# Designing a minibinder against a Trichomonas vaginalis DJ-1 family protein

This site on a DJ-1 family protein from Trichomonas vaginalis mixes nonpolar and aromatic loop residues with exposed carboxylates. A binder has to cover greasy surface while compensating any polar groups it takes away from water. The starting point was a 64-residue minibinder with two helices. All structures and binding changes were computed from predicted interfaces, not measured.

Target: MNMPKVIILAVPGVEPMEVVCPVDLLRRAGVDVKIAAACTNEIQVEASFGIKIVADVMFDSIKNETFDLVIAPGGMSGPDNLTNNQDTIEFIKRHDMAGKLVAAICAASGYVLAKACGIMKGRKGCRYPGLDTPIEEAGGELTTDIVTRDGNVITSRGPGTSLQFGIALVEALFSKEKAQEIAKNAILSNTI

Starting binder: SSSESREAAKEAFRALQAEYEADHRRVMREVEEMGDEAAANRRIERLFEEERARFRELRRAHRQ

Here is the predicted structure of the unmutated complex.
């Protein structure tokens, strides 16, 4: 059985929790997930809050490949960088058109998936609290769930939902049982 | 030189990013005290739109 191939687009200004959390959980599940440095010419990505993330690959080296899941993390300037780059827009659109899983979190749900990529029309999704307009104007339906899945599109709300987002991605690639196993092993709990 | 121009752009980006992070903290404190969820949501959206516009302007200024 081939392990799912997953790519997450880490860009300057990305919310670091929204990269690290889903990648950590996907790797616990055995996924071949790569962090791609996008919208930059450096493998070291300067995330929000002065955090630096060394990516696995440069986006330009894999932009013509096809993945089982593409993840657009949020932030503020991060999603703006993604939408200012036609290669990342076309990459995401191509995966949606191919029926592959496409996921976004925080501001990326609206600004990247809905507004720039146009893939939220007639679809349900959640987003960073208050960022309603990008989804509504693109013809999407807002939800208030922690994670929303509608067909091949998975969305979540922000850095505080990054763990639940990662677990939902494990579930989408494998099963609810696998997702529960990973959540348990990572001590995902309300008792902090 | 082009190396100096790239470094100046990175410094400008970092400065604007830090400013946004401070603005975001301030706005989140403000909306926590609001009793109106719709007003809080509108304030948050305005912050994002204003800061995105500033970052787009910064990128245009340093695209050369």
């Amino acid at each position: 059985m081939n392990m799912p191939k997953v790519i997450i687009l880490a860009v300057p200004g990305v919310e670091p929790m929204e990269v690290v959390c889903p990648v950590d959980l996907l790797r616990r599940a055995g996924v071949d997930v790569k962090i791609a440095a996008a919208c930059t010419n450096e493998i070291q990505v300067e995330a929000s809050f002065g955090i630096k993330i060394v990516a696995d690959v440069m986006f330009d080296s894999i932009k013509n490949e096809t993945f089982d899941l593409v993840i657009a993390p949020g932030g503020m300037s991060g999603p703006d960088n993604l939408t200012n780059n036609q290669d990342t827009i076309e990459f995401i659109k191509r995966h949606d058109m191919a029926g592959k899983l496409v996921a976004a979190i925080c501001a990326a749900s609206g600004y990247v998936l809905a507004k720039a990529c146009g893939i939220m029309k007639g679809r349900k999704g959640c987003r960073y609290p208050g960022l309603d307009t990008p989804i509504e104007e693109a013809g999407g339906e807002l939800t208030t769930d922690i994670v929303t899945r509608d067909g091949n599109v998975i969305t979540s709300r922000g850095p505080g939902t990054s763990l639940q987002f990662g677990i939902a991605l494990v579930e989408a690639l494998f099963s609810k049982e696998k997702a529960q196993e990973i959540a348990k092993n990572a001590i995902l709990s309300n008792t902090i | 030189s082009s190396s100096e121009s790239r470094e100046a752009a990175k410094e400008a980006f970092r400065a604007l990013q830090a400013e946004y992070e401070a603005d975001h903290r301030r706005v989140m404190r403000e909306v926590e005290e609001m009793g109106d969820e719709a007003a809080a949501n509108r304030r948050i959206e305005r912050l994002f739109e204003e800061e995105r516009a500033r970052f787009r302007e910064l990128r245009r200024a340093h695209r050369q």

Each design was built on, and compared with, the best design so far. Replacements always refer to the binder.

## 1. R6->S/A8->S/K10->R/H62->Y

K10, in helix 1, formed a salt bridge with target E42, while R6, A8 and H62 had no lasting contacts. With these replacements, predicted association deteriorated. R10 only grazed E42, so the weakened ion pair may have been responsible, although the other changes could have contributed.

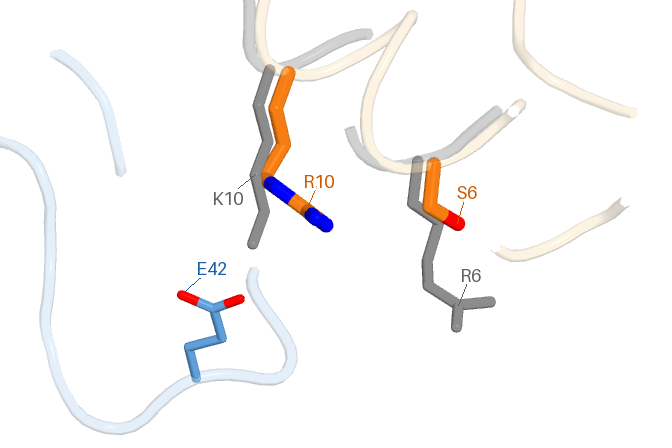
K10->R and R6->S with target E42, showing old side chains in gray, new ones in orange and target residues in blue. Throughout, dashed lines are the polar contacts of just the one model drawn; the description keeps to bonds found in a majority of the models.

## 2. F13->H/Y20->F

In helix 1, F13 lay against target P12 and S77, and Y20 against M76. Predicted interaction was essentially unaffected, and the starting design was retained. H13 kept P12 and hydrogen-bonded to target N81, while F20 still covered M76. The tyrosine hydroxyl appeared dispensable.

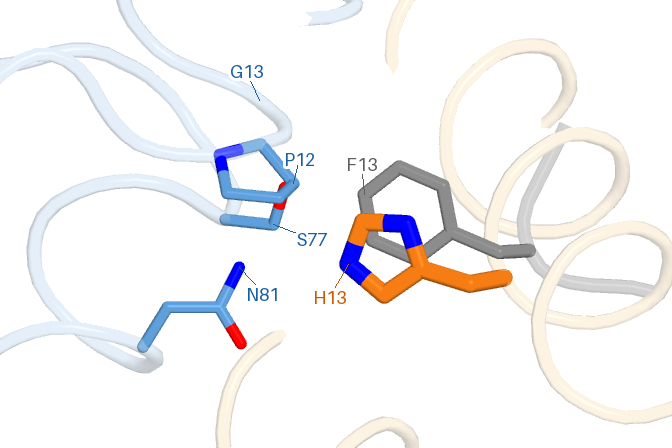
F13->H with target P12, G13, S77 and N81.

## 3. E49->L/R52->Y/F55->M/R59->S

Along helix 2, E49 hydrogen-bonded to target Y111, R52 and R59 paired with D80, and F55 covered M76 and S77. The modelled interaction suffered greatly, and no reliable pose emerged. Stripping cationic partners from D80 was a plausible cause.

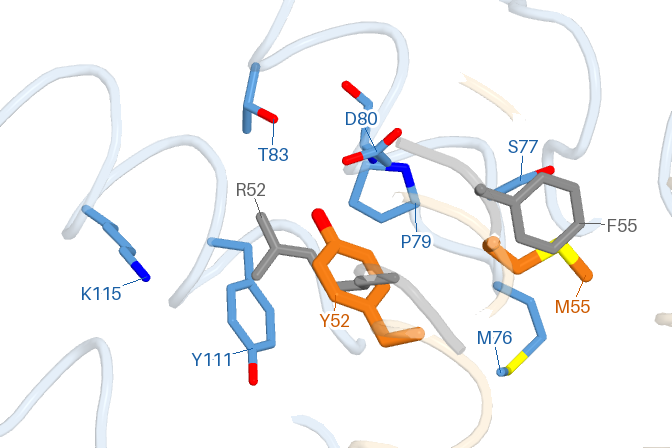
R52->Y and F55->M with target M76, S77, D80 and Y111.

## 4. N41->S/R52->Y

N41 rested on target G130, and R52 lay against Y111 while pairing with D80. The complex was predicted to be less stable. S41 and Y52 hydrogen-bonded to the target backbone at G130 and M76 respectively, but this apparently did not offset losing the salt bridge and the packing of binder E51 and F55 on M76.

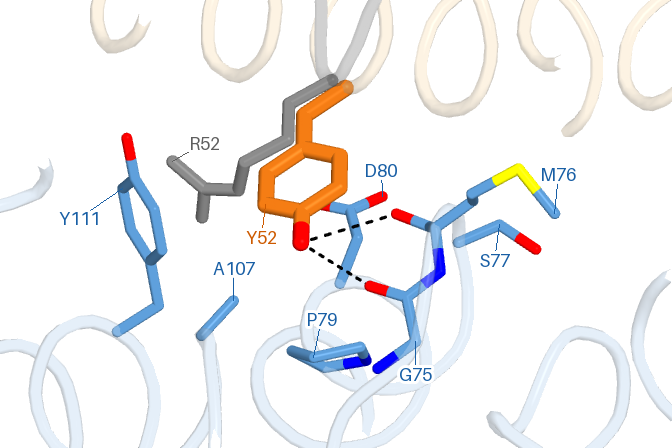
R52->Y with target M76, D80 and Y111.

## 5. E45->F/L47->F

E45, in helix 2, touched target L131 and hydrogen-bonded to T133, whereas L47 made no persistent contact. For predicted binding, the pair was beneficial and became the best design so far. F45 packed against T133 and P134, while F47 stayed off the target. A ring probably suited this partly nonpolar patch better than a carboxylate, which is costly to desolvate, though neither replacement was tested alone.

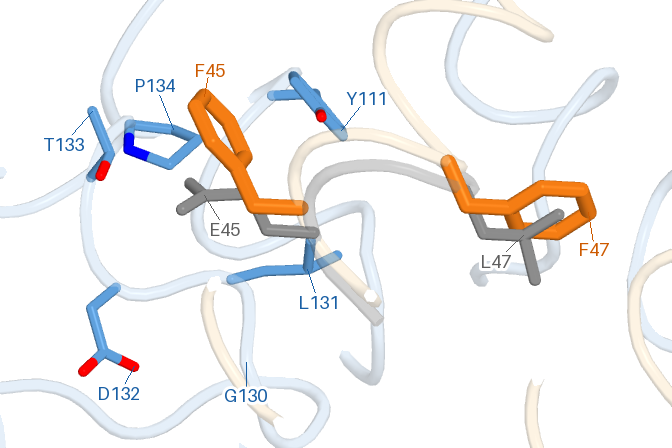
E45->F and L47->F with target L131, T133 and P134.

## 6. F13->M/I44->Q

F13 covered target P12, G13 and S77, and I44 sat on Y128 and G130. These replacements disfavored binding in the model. M13 lost its hold, Q44 touched only P129, and binder F48 lost target A107 and Y111. Flexible side chains probably fitted these surfaces less snugly.

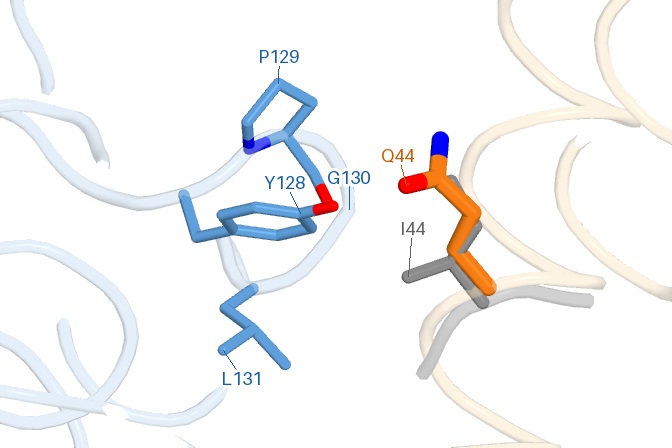
I44->Q with target Y128, P129, G130 and L131.

## 7. F13->P/F48->K/R52->K/R56->Q

F48 nestled among target M76, A107, Y111, Y128 and L131. F13 covered P12, R52 paired with D80, and R56 brushed D80. Predicted association deteriorated sharply, and the pose changed. K48 turned to target D80, T83 and N84, while the other new residues made no stable contacts. Lysine was probably ill-suited to the hydrophobic cluster, and proline may have distorted helix 1.

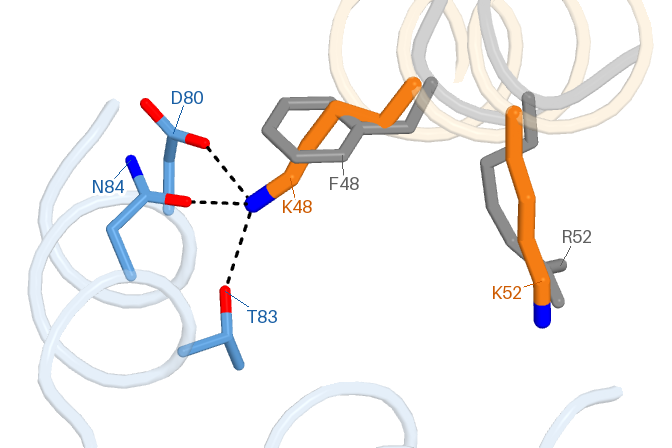
F48->K and R52->K with target D80, T83 and N84, the old binder superimposed on the new pose.

## 8. Q17->M/Y20->A/F45->L/R52->L

Q17 hydrogen-bonded to target S48 and S77, Y20 covered M76, F45 met T133 and P134, and R52 paired with D80. Under this variant, modelled interaction was strongly disfavored. L45 and L52 still packed, but M17 and A20 made only glancing contacts. The loss of hydrogen bonds, a salt bridge and side-chain bulk probably added up.

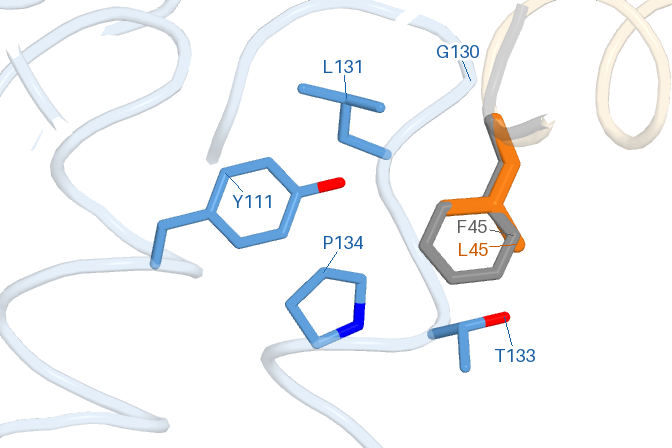
F45->L with target L131, T133 and P134.

## 9. F13->N/N41->D

F13 lay over target P12, G13 and S77, and N41 over G130. The predicted interaction suffered. N13 did not engage the target, and D41 kept G130 but brought negative charge near target D132. Both lost packing and repulsion were plausible causes.

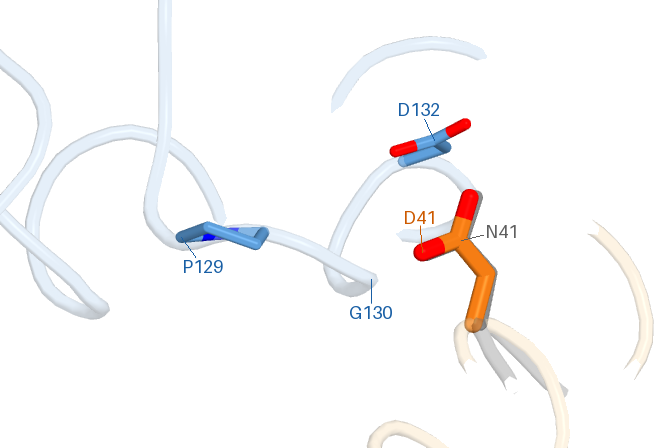
N41->D with target P129, G130 and D132.

## 10. N41->Y/F45->I/R52->K/R56->K

N41 touched target G130, F45 covered T133 and P134, R52 paired with D80, and R56 skimmed it. The complex was predicted to be far less stable, with no dependable pose. Preserving charge was not enough here. Lysine lacks arginine's flat guanidinium group, but the changes at 41 and 45 could equally have been responsible.

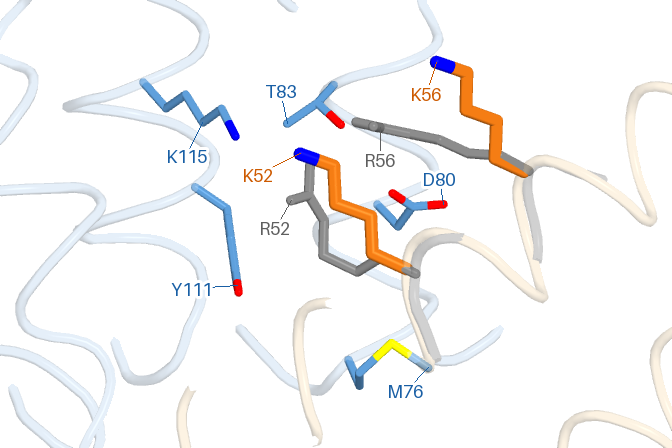
R52->K and R56->K with target D80 and Y111, the variant superimposed on the earlier pose.

## 11. F13->N/F45->N/R56->I/R59->E

F13 and F45 covered target P12 and P134 respectively. R56 grazed D80, while R59 paired with it and hydrogen-bonded to N81. For predicted binding, this set was highly detrimental, leaving the pose uncertain. Removing both rings and placing an acid where it could repel D80 probably compounded the damage.

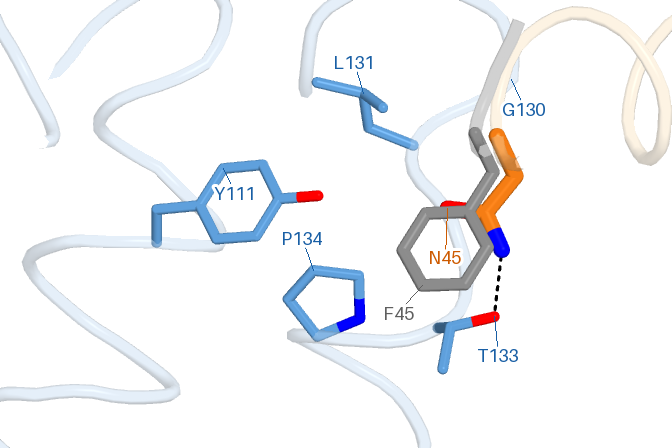
F45->N with target L131, T133 and P134.

## 12. K10->L/R56->E

K10 paired with target E42, and R56 lightly touched D80. The replacements disfavored modelled binding. L10 and E56 merely brushed target E46 and N84 respectively, and binder R59 lost its hydrogen bond to N81. Both changes made the binder less positive near target acids, which probably weakened the attraction.

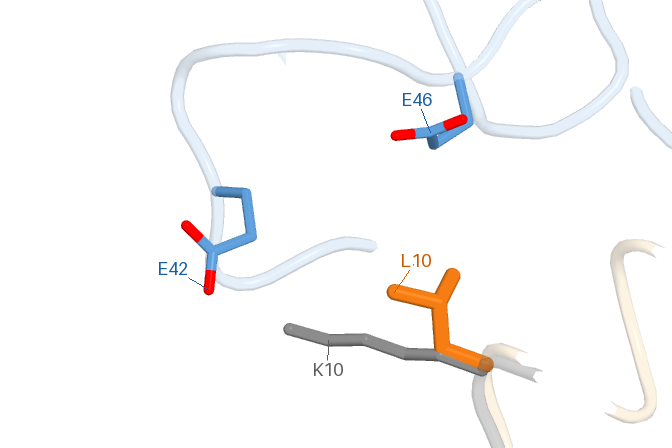
K10->L with target E42 and E46.

## 13. R14->I/Y20->M/A38->K/L58->F

R14 formed a salt bridge with target E46 and Y20 covered M76, while A38 and L58 had no regular contacts. Predicted association improved, making this the best design so far. I14 only grazed the target, and K38 and F58 stayed clear. M20 packed on M76, joined by binder H24, while binder K10 and F13 settled against E46. Repacking may have helped, but other contacts disappeared, including binder Q17's bond to target S48, so the cause remained unclear.

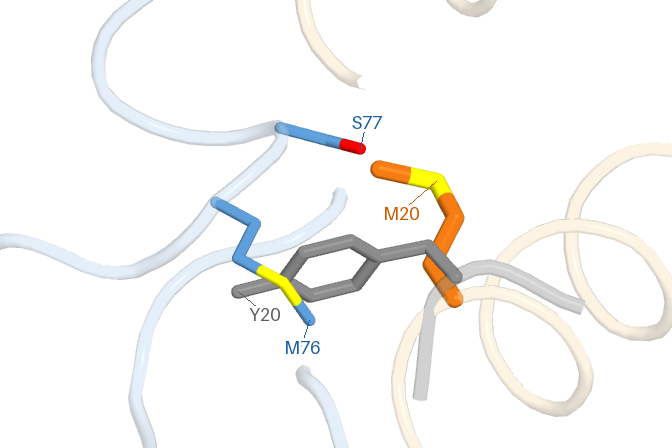
Y20->M with target M76 and S77.

## 14. I44->P/R52->A

I44 lay along target Y128, P129 and G130, and R52 engaged D80 and Y111. Modelled interaction was heavily disfavored, and no credible pose was found. Proline probably disrupted helix 2, and alanine could supply neither arginine's charge nor its reach.

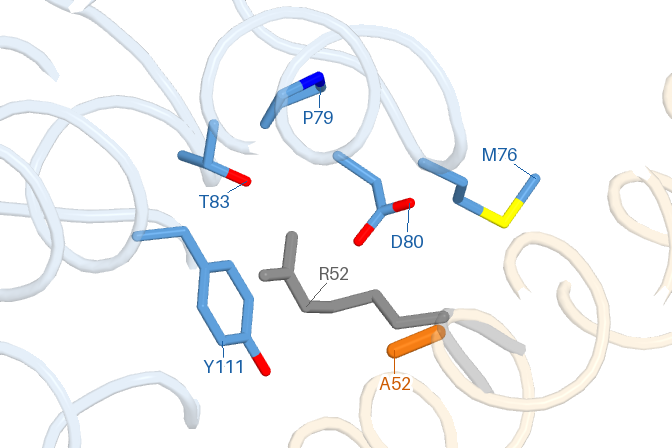
R52->A with target D80 and Y111, the variant superimposed on the earlier pose.

## 15. M20->V/H24->I/F45->N/E49->M

M20 and H24 flanked target M76, H24 and E49 hydrogen-bonded to Y128 and Y111 respectively, and F45 covered L131, T133 and P134. The predicted interaction suffered severely. V20 retained M76, but I24 and M49 hardly reached the tyrosines. N45 kept L131 and bonded to the G130 backbone, abandoning T133 and P134. Losing the tyrosine hydrogen bonds and the ring's coverage probably outweighed the new contacts.

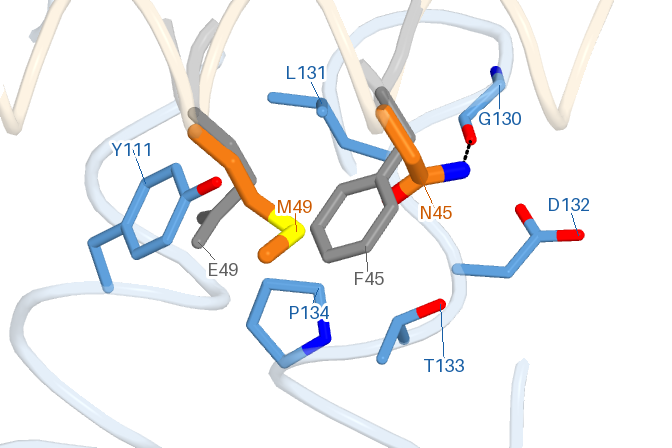
F45->N and E49->M with target Y111, G130, L131, T133 and P134.

## 16. F13->L/E21->H/R59->Q/R63->Y

F13 rested on target P12 and E46, E21 hydrogen-bonded to the F49 backbone, R59 paired with D80, and R63 had no steady partner. The complex was predicted to be much less stable. L13 made only slight contact, H21 packed on target F49 and M76 without the backbone bond, and Q59 bonded to N81 and N84 in place of the salt bridge. These substitutes apparently could not make up for the losses.

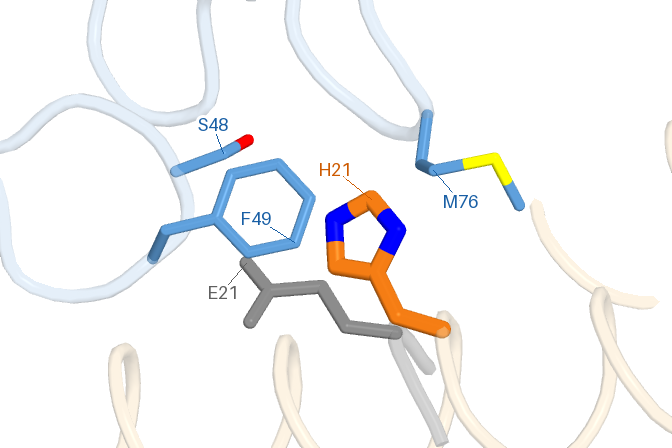
E21->H with target S48, F49 and M76.

## The resulting binder

The best overall was design 13, carrying R14->I/Y20->M/A38->K/E45->F/L47->F/L58->F. Its predicted binding was far better than the starting design's, and its interface was modelled with confidence.

Final binder: SSSESREAAKEAFIALQAEMEADHRRVMREVEEMGDEKAANRRIFRFFEEERARFREFRRAHRQ

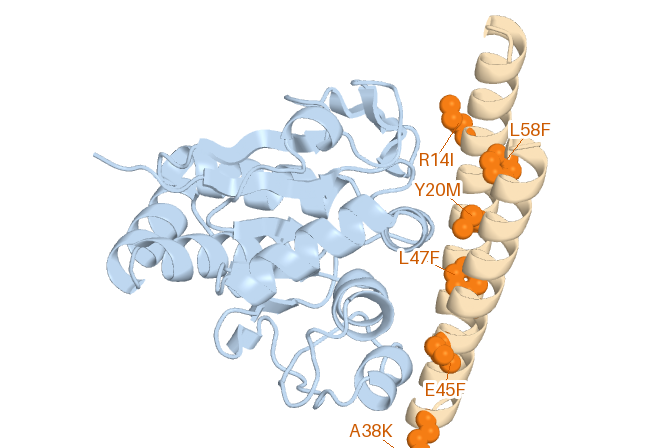
The final complex, with the target in pale blue, the binder in pale orange and side chains that differ from the start as orange spheres.

## What this target wants

Because replacements were always combined, preferences at single positions remained inferences. The predictions favored a hydrophobic center, with binder F48 among target M76, A107, Y111, Y128 and L131, I44 along Y128 to G130, and F45 over L131, T133 and P134. Binder M20 and F47 added cover for M76. Position 13 appeared to need a ring against target P12, with phenylalanine or histidine serving.

Around this center, the predictions favored arginines at binder 52, 56 and 59 facing target D80, and lysine at 10 facing E42 and E46. They also favored keeping the hydrogen bonds from binder Q17, E21, H24 and E49 to target S77, the F49 backbone, Y128 and Y111 respectively.

The changes to avoid, on these predictions, were prolines within the helices, polar or charged residues in the hydrophobic center, acids near target D80 or D132, and replacement of R52, since every design that altered it fared worse, even with lysine.